Target, a META domain-containing protein from Corynebacterium: MSDTSPDSPTDSPTDFTGTWVDPDGKGYLSFDGDGGITGSDACNGITTTYSVDGTTATVEPFPTTMMACGDGWSQWLLGVSTVELGDGALTVLGRDGEELGTLVPGSEPGDKPE

Starting design, an antibody Fv: VH: QVQLVQSGAEVKKPGSSVKVSCKASGDTFNSYYYSWVRQAPGQGLEWMGGILPLYDATNYAPKFQDTVTITADKSTNTVYMEMRSLRSEDTAVYYCASLDTDSDRKNALDPWGQGTLVTVSS VL: QSALTQPASVSGSPGQSITISCTGTSSDVGLLNFVSWYQQHPGKAPKLMIFDDSKRPSGVSNRFSGSKSGNTASLTISGLQVEDEADYYCSSLDFNNSETVFGGGTKLTVL

Computed backbone of the complex, before any changes:
Amino acid sequence: MSDTSPDSPTDSPTDFTGTWVDPDGKGYLSFDGDGGITGSDACNGITTTYSVDGTTATVEPFPTTMMACGDGWSQWLLGVSTVELGDGALTVLGRDGEELGTLVPGSEPGDKPE
Amino acid sequence: QVQLVQSGAEVKKPGSSVKVSCKASGDTFNSYYYSWVRQAPGQGLEWMGGILPLYDATNYAPKFQDTVTITADKSTNTVYMEMRSLRSEDTAVYYCASLDTDSDRKNALDPWGQGTLVTVSS
Amino acid sequence: QSALTQPASVSGSPGQSITISCTGTSSDVGLLNFVSWYQQHPGKAPKLMIFDDSKRPSGVSNRFSGSKSGNTASLTISGLQVEDEADYYCSSLDFNNSETVFGGGTKLTVL
Repeated sequence: MSDTSPDSPTDSPTDFTGTWVDPDGKGYLSFDGDGGITGSDACNGITTTYSVDGTTATVEPFPTTMMACGDGWSQWLLGVSTVELGDGALTVLGRDGEELGTLVPGSEPGDKPE
Repeated sequence: QVQLVQSGAEVKKPGSSVKVSCKASGDTFNSYYYSWVRQAPGQGLEWMGGILPLYDATNYAPKFQDTVTITADKSTNTVYMEMRSLRSEDTAVYYCASLDTDSDRKNALDPWGQGTLVTVSS
Repeated sequence: QSALTQPASVSGSPGQSITISCTGTSSDVGLLNFVSWYQQHPGKAPKLMIFDDSKRPSGVSNRFSGSKSGNTASLTISGLQVEDEADYYCSSLDFNNSETVFGGGTKLTVL
């Protein structure tokens, strides 16, 4: 197998690598392709790890500060437990399997946050 | 506007567990982040962890990660802190305190509960 | 894991000004972040006096002021009164360890 997997058609879209943003806010998760996640709900930092099983990534519990973030607060990202890759987006699920929100491909909001 | 009322004092034996409650009164339970802070006799304040009930999002100080569980019951507007495997050095006053997440305040625990004395002795 | 250093005690006379310092580390944690100050009288819960470095909650006397420079935050109490005698704690957010930290506390005595 050249680079990733012998099951090419269904396994090719399972790459979580990259930055996934809340289209309705400033929150994001960046998957480094090596089991690491960085991100933010807008003002609270997220640093954690993930493991992949098919189109699902399980996100390890993580500590974070609990500041009130003003405009564009993607507060629901603080509850992330798993993400499901489908239709070019990540469906973000909480610890009880409830859908919290959707992340889409994008770039980190702003390059000089306050 | 929010008031935090904690459960009463407890006396426990080493090796047992305690579960302290913190009931929020007022109209905005889901918009608050709740912290637990303890204070051993004659000592300073020590942050243990907290919870955002809306998303069941918890955070623990590393020292407490293995022995403390923080939960919330949205139907009764109550936050709980359970500490397991109690030792005599866990004797302390345990405070809950809150932060209104709809405010623009970043580090502002206000208000605080009245505190709950937990005494661990054989 | 950062420690916040406060003097163990300070004292002043009624009418004077005093300052309580709170010094953090400058390692990967960086500067002190959104510092708050709490007053605690014996047997009572802490009370928020200053938040986000220098802001006062409604109902807190303007005799209390906060500032921050470098890795040191300061609480200044002007026009000192006997009821100001209490323990004072600083608090900061530690983004590297994603936790709230408190200083060791300062006992203020009004003589």

The site combined a long target loop, including P63, T64, T65, M66, M67, A68 and W73, with the helical residues Q75, W76 and L78. Nearby lay L100 on a strand and R95 on another loop. In the starting design, heavy-chain CDR-H2 covered the helical part, while CDR-H1, CDR-H3 and the light chain gathered around the long loop. Residues are numbered sequentially along each chain, with no antibody numbering scheme applied.

All structures and changes in binding described here came from computation, not from measurement. Each mutant was built on the best design available at that point, called the baseline, and compared with it.

## Heavy-chain Y55->S

The heavy-chain replacement Y55->S made predicted binding much weaker. In the baseline, this CDR-H2 tyrosine lay against target Q75, W76 and L100, spanning helix and strand. The mutant could not be placed reliably on the target, so its contacts were unknown. Serine was probably too small to cover the same surface, and the baseline kept tyrosine.

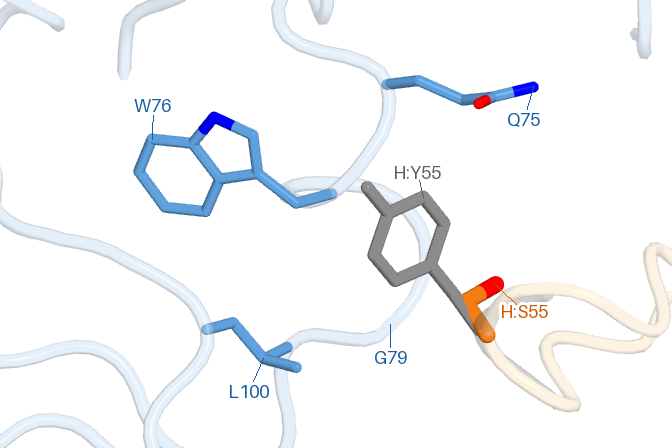
Heavy-chain Y55->S, laid onto the earlier design's pose beside target Q75, W76, G79 and L100, with the old side chain in gray, the new one in orange and target residues in blue. Each close-up shows one of several predicted models, with close polar atoms joined by dashes; the text follows the consensus of the predictions, so the two can differ.

## Light-chain F34->L

With light-chain F34->L, predicted binding was essentially unchanged. The CDR-L1 phenylalanine had rested against target M67, which leucine only grazed, and heavy-chain Y55 gained a contact with target G79. Since several other binder residues surrounded M67, this ring may have been dispensable. The replacement was not adopted.

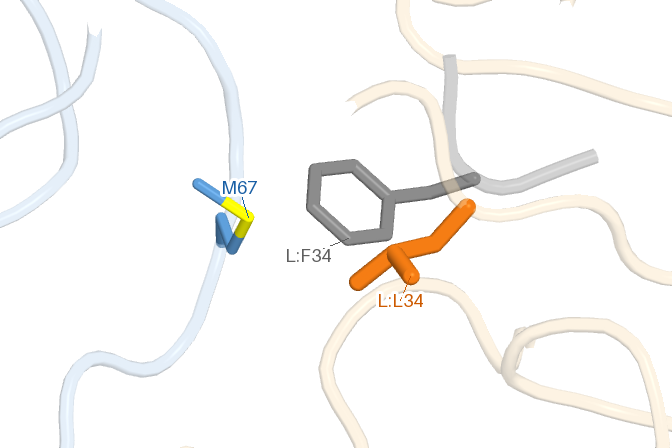
Light-chain F34->L beside target M67.

## Heavy-chain N59->Y

Heavy-chain N59->Y was predicted to impair binding severely. The CDR-H2 asparagine had lain against target P63 and formed a hydrogen bond to the backbone of T64. No dependable model of the mutant complex emerged. A short amide suits close approach to an exposed backbone, and the longer, rigid tyrosine probably could not reproduce that geometry. Asparagine stayed.

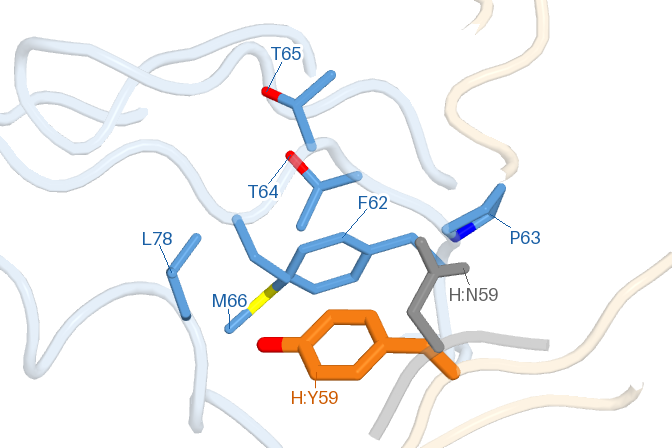
Heavy-chain N59->Y with target F62, P63, T64, T65, M66 and L78.

## Heavy-chain N59->Q/R105->F/K106->V

Predicted binding was far weaker for heavy-chain N59->Q/R105->F/K106->V. Besides the N59 contacts with target P63 and T64, the replacements involved two CDR-H3 positions. R105 had only brushed target A68, whereas K106 had packed against M67 and hydrogen-bonded to the A68 backbone.

The position of this mutant on the target remained uncertain. Glutamine lengthened the amide side chain and valine lacked the reach of lysine, so both backbone hydrogen bonds were plausibly disturbed. No single replacement could be blamed, and none was kept.

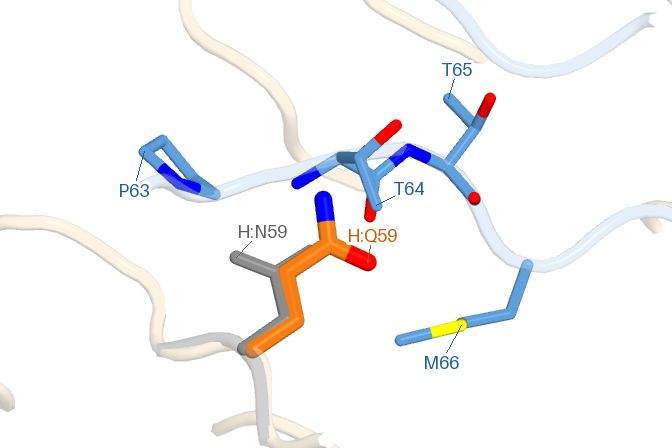
Heavy-chain N59->Q, laid onto the earlier design's pose, with target P63, T64, T65 and M66.

## Heavy-chain Y55->F

Heavy-chain Y55->F weakened predicted binding. Phenylalanine retained the ring that had met target Q75, W76 and L100, yet the mutant had no well-defined binding arrangement. The result suggested that the hydroxyl group mattered, although the baseline contacts showed no hydrogen bond to the target that would explain why. The baseline was unchanged.

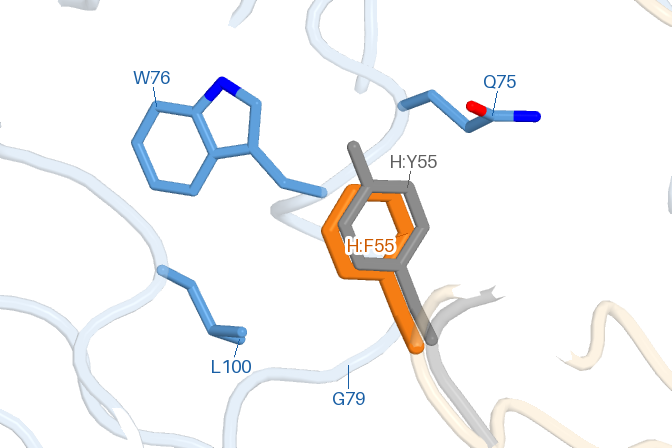
Heavy-chain Y55->F with target Q75, W76, G79 and L100.

## Heavy-chain Y33->I

The heavy-chain replacement Y33->I was predicted to improve binding. Both side chains at this CDR-H1 position packed against target M66, but two further contacts appeared in the mutant: heavy-chain N59 reached M66, and heavy-chain L99 reached M67. A compact aliphatic residue suits the flexible, nonpolar side chain of methionine, and removing the ring may have let the target loop settle closer. This mutant became the baseline.

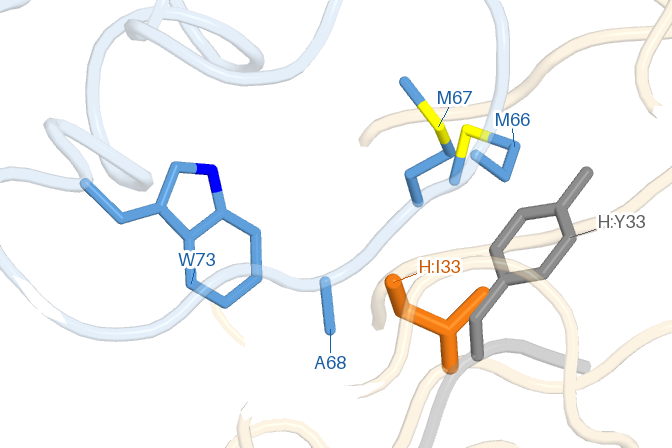
Heavy-chain Y33->I with target M66, M67, A68 and W73.

## Heavy-chain L54->I/A57->Y and light-chain S98->L

Combining heavy-chain L54->I/A57->Y with light-chain S98->L gave much stronger predicted binding. The largest change in contacts occurred at position 57 of CDR-H2. Alanine had touched only target L78, whereas tyrosine packed against F62, T64, M66 and L78 and hydrogen-bonded to the backbones of F62 and T64. It thus bridged loop and helix, offering a ring to nonpolar side chains and a hydroxyl to backbone groups.

Heavy-chain I54, like the leucine before it, made only marginal contact with target Q75. Light-chain L98 in CDR-L3 kept the contacts of serine with target P63 and T64, while heavy-chain L99 lost its contact with M67. Y57 was the likeliest source of the gain, but it was never tested alone. All three replacements entered the baseline.

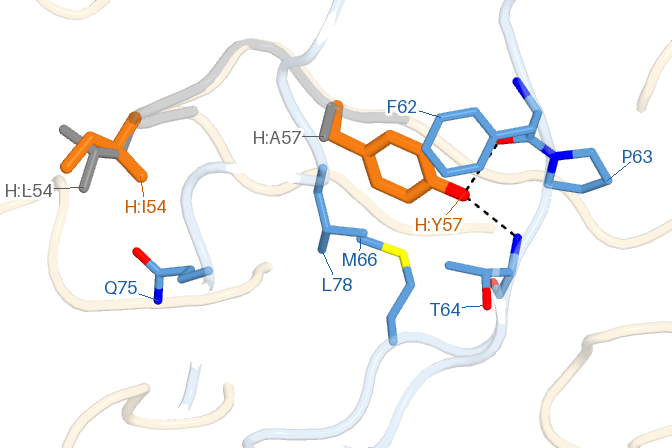
Heavy-chain A57->Y and L54->I with target F62, P63, T64, M66, Q75 and L78.

## Heavy-chain Y55->W

For heavy-chain Y55->W, predicted binding was much weaker. Tryptophan still met target Q75, but it lay against L78 and G79 instead of W76 and L100. Heavy-chain L52 also lost its contact with Q75. The larger ring apparently did not fit where tyrosine had sat, and its new contacts along the helix did not compensate. The mutant was discarded.

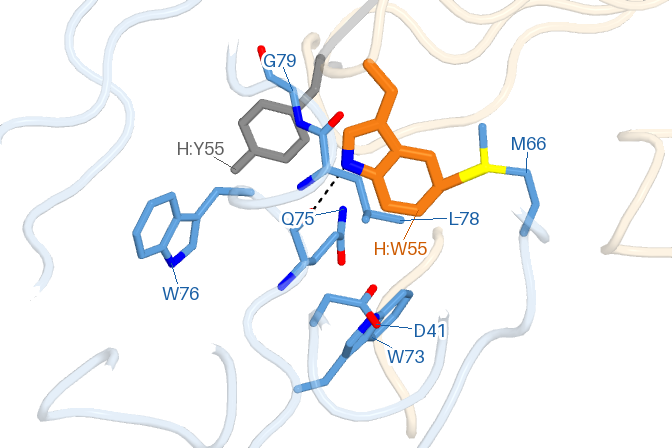
Heavy-chain Y55->W with target D41, M66, W73, Q75, W76, L78 and G79.

## Heavy-chain Y55->R

Heavy-chain Y55->R was predicted to impair binding greatly. Arginine gave up all three tyrosine contacts, with target Q75, W76 and L100. It instead packed against L78 and hydrogen-bonded to the F62 backbone, while its own backbone bonded to target R95. These polar interactions seemed a poor exchange for a ring fitted between helix and strand, and tyrosine was retained.

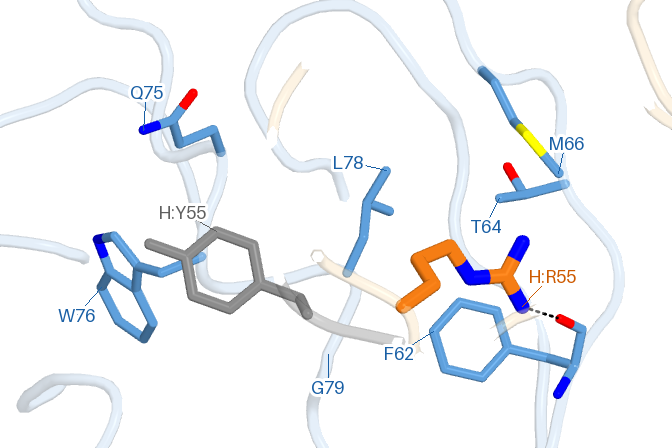
Heavy-chain Y55->R with target F62, T64, M66, Q75, W76, L78 and G79.

## Light-chain F95->I

Light-chain F95->I made no appreciable difference to predicted binding. In the baseline, this CDR-L3 phenylalanine packed against target T65, which isoleucine scarcely reached. Close aromatic contact with T65 therefore appeared to add little, at least when a sizeable hydrophobic residue remained. The baseline kept phenylalanine.

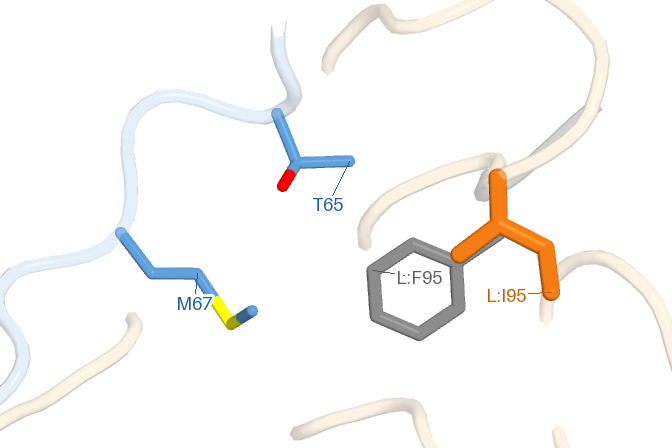
Light-chain F95->I with target T65 and M67.

## Heavy-chain D56->E/D100->S and light-chain F95->G

Predicted binding fell sharply with heavy-chain D56->E/D100->S and light-chain F95->G. In this baseline, D56 in CDR-H2 formed a salt bridge with target R95, D100 in CDR-H3 had no persistent target contact, and F95 lay against target T65.

The mutant yielded no trustworthy arrangement of the complex. Glutamate preserved the charge but changed its reach, serine might have altered the shape of CDR-H3, and glycine removed a side chain while making CDR-L3 more flexible. These possibilities could not be separated, and all three replacements were dropped.

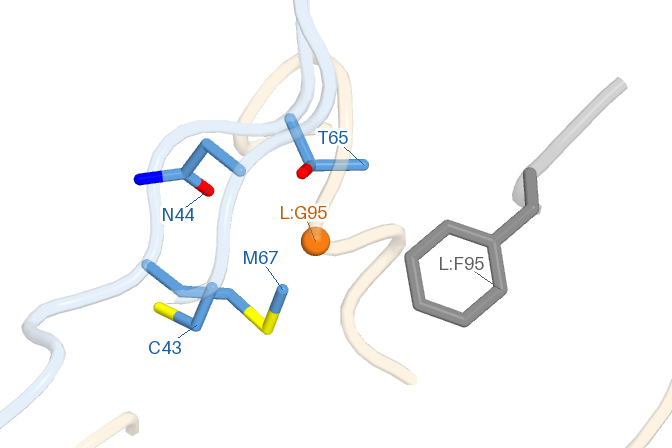
Light-chain F95->G, laid onto the earlier design's pose, with target C43, N44, T65 and M67.

## Light-chain N33->D

Light-chain N33->D strengthened predicted binding. Neither asparagine nor aspartate at this CDR-L1 position made lasting contact with the target, so the contacts did not explain the result. An indirect effect on the loop, which also carried light-chain F34, was possible but unproven. The mutant became the baseline.

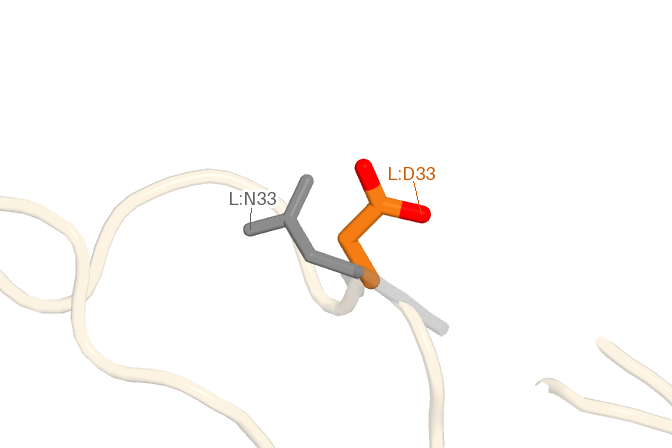
Light-chain N33->D, with no target residue close enough to be drawn.

## Heavy-chain I33->E

With heavy-chain I33->E, predicted binding was weaker. Glutamate still packed against target M66, so the difference probably lay in the chemistry of the contact. A carboxylate next to methionine would give up some hydration without gaining a charged partner. Isoleucine had now outperformed both a larger aromatic residue and a charged one, and it was kept.

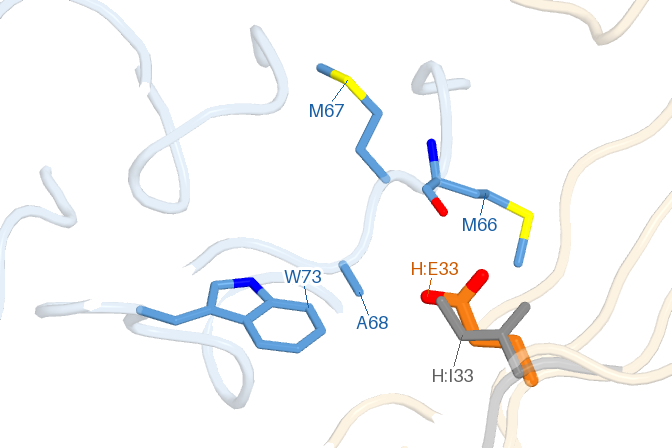
Heavy-chain I33->E with target M66, M67, A68 and W73.

## Heavy-chain N59->Y in the current baseline

Heavy-chain N59->Y, this time alongside heavy-chain Y57 and the other adopted replacements, was predicted to impair binding, though less severely than before. Tyrosine kept the contact that asparagine had made with target M66, but lost the packing against P63 and the hydrogen bond to the T64 backbone. Heavy-chain Y57 also lost a hydrogen bond to T64, while heavy-chain L52 gained contact with M66. The extra bulk appeared to disturb the polar interactions around T64, consistent with the earlier result for this replacement. The baseline stood.

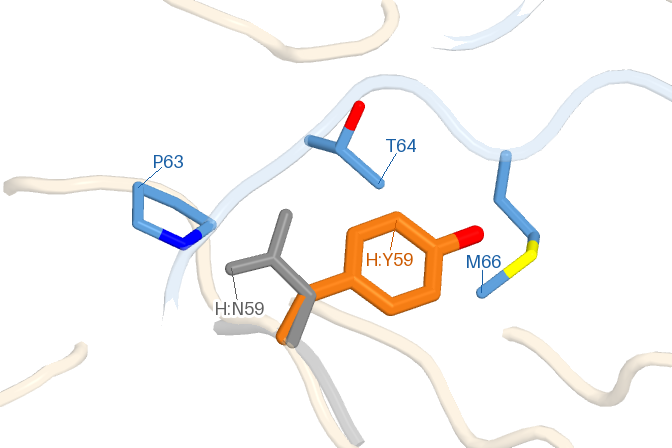
Heavy-chain N59->Y with target P63, T64 and M66.

## The resulting design and its site

The best design overall carried heavy-chain Y33->I/L54->I/A57->Y and light-chain N33->D/S98->L. Its predicted binding was much stronger than that of the starting design, and its interface was modelled with confidence.

Final sequence: VH: QVQLVQSGAEVKKPGSSVKVSCKASGDTFNSYIYSWVRQAPGQGLEWMGGILPIYDYTNYAPKFQDTVTITADKSTNTVYMEMRSLRSEDTAVYYCASLDTDSDRKNALDPWGQGTLVTVSS VL: QSALTQPASVSGSPGQSITISCTGTSSDVGLLDFVSWYQQHPGKAPKLMIFDDSKRPSGVSNRFSGSKSGNTASLTISGLQVEDEADYYCSSLDFNNLETVFGGGTKLTVL

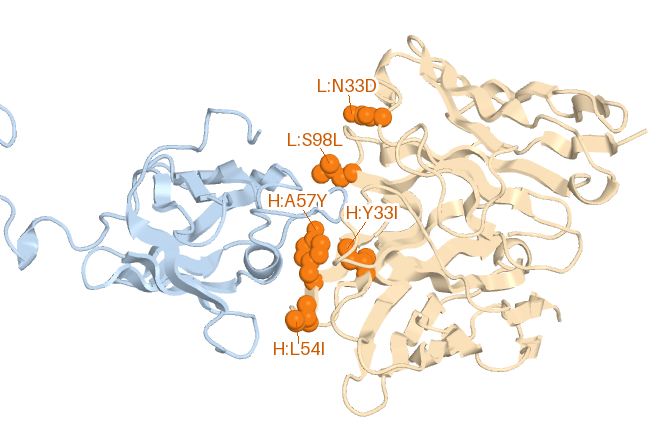
The whole final complex, with the target in pale blue, the binder in pale orange and the side chains that differ from the start as orange spheres.

The predictions favored a binder that engaged the target loop and helix together, chiefly through CDR-H2. Against target Q75, W76 and L100, they favored tyrosine at heavy-chain 55 over every smaller, larger or charged residue tried, and even over phenylalanine. Along target F62 to T64, they favored side chains able to hydrogen-bond to the backbone: the short amide of heavy-chain N59 and, on evidence from a combined mutant, heavy-chain Y57, which also packed against M66 and L78.

The two target methionines appeared to suit nonpolar partners. M66 was best served by compact isoleucine at heavy-chain 33. M67 was enclosed by light-chain F34, L93 and F95 and by heavy-chain K106, and either phenylalanine could individually give way to an aliphatic residue with little predicted effect. Heavy-chain L52, L99 and T101 met target Q75, A68 and W73, respectively, and light-chain L98 covered P63 and T64, although none was tested in isolation. Aspartate was favored at light-chain 33 for reasons the contacts did not reveal.

The predictions argued against replacing heavy-chain Y55, adding bulk at heavy-chain N59, or placing a negative charge at heavy-chain 33 beside target M66.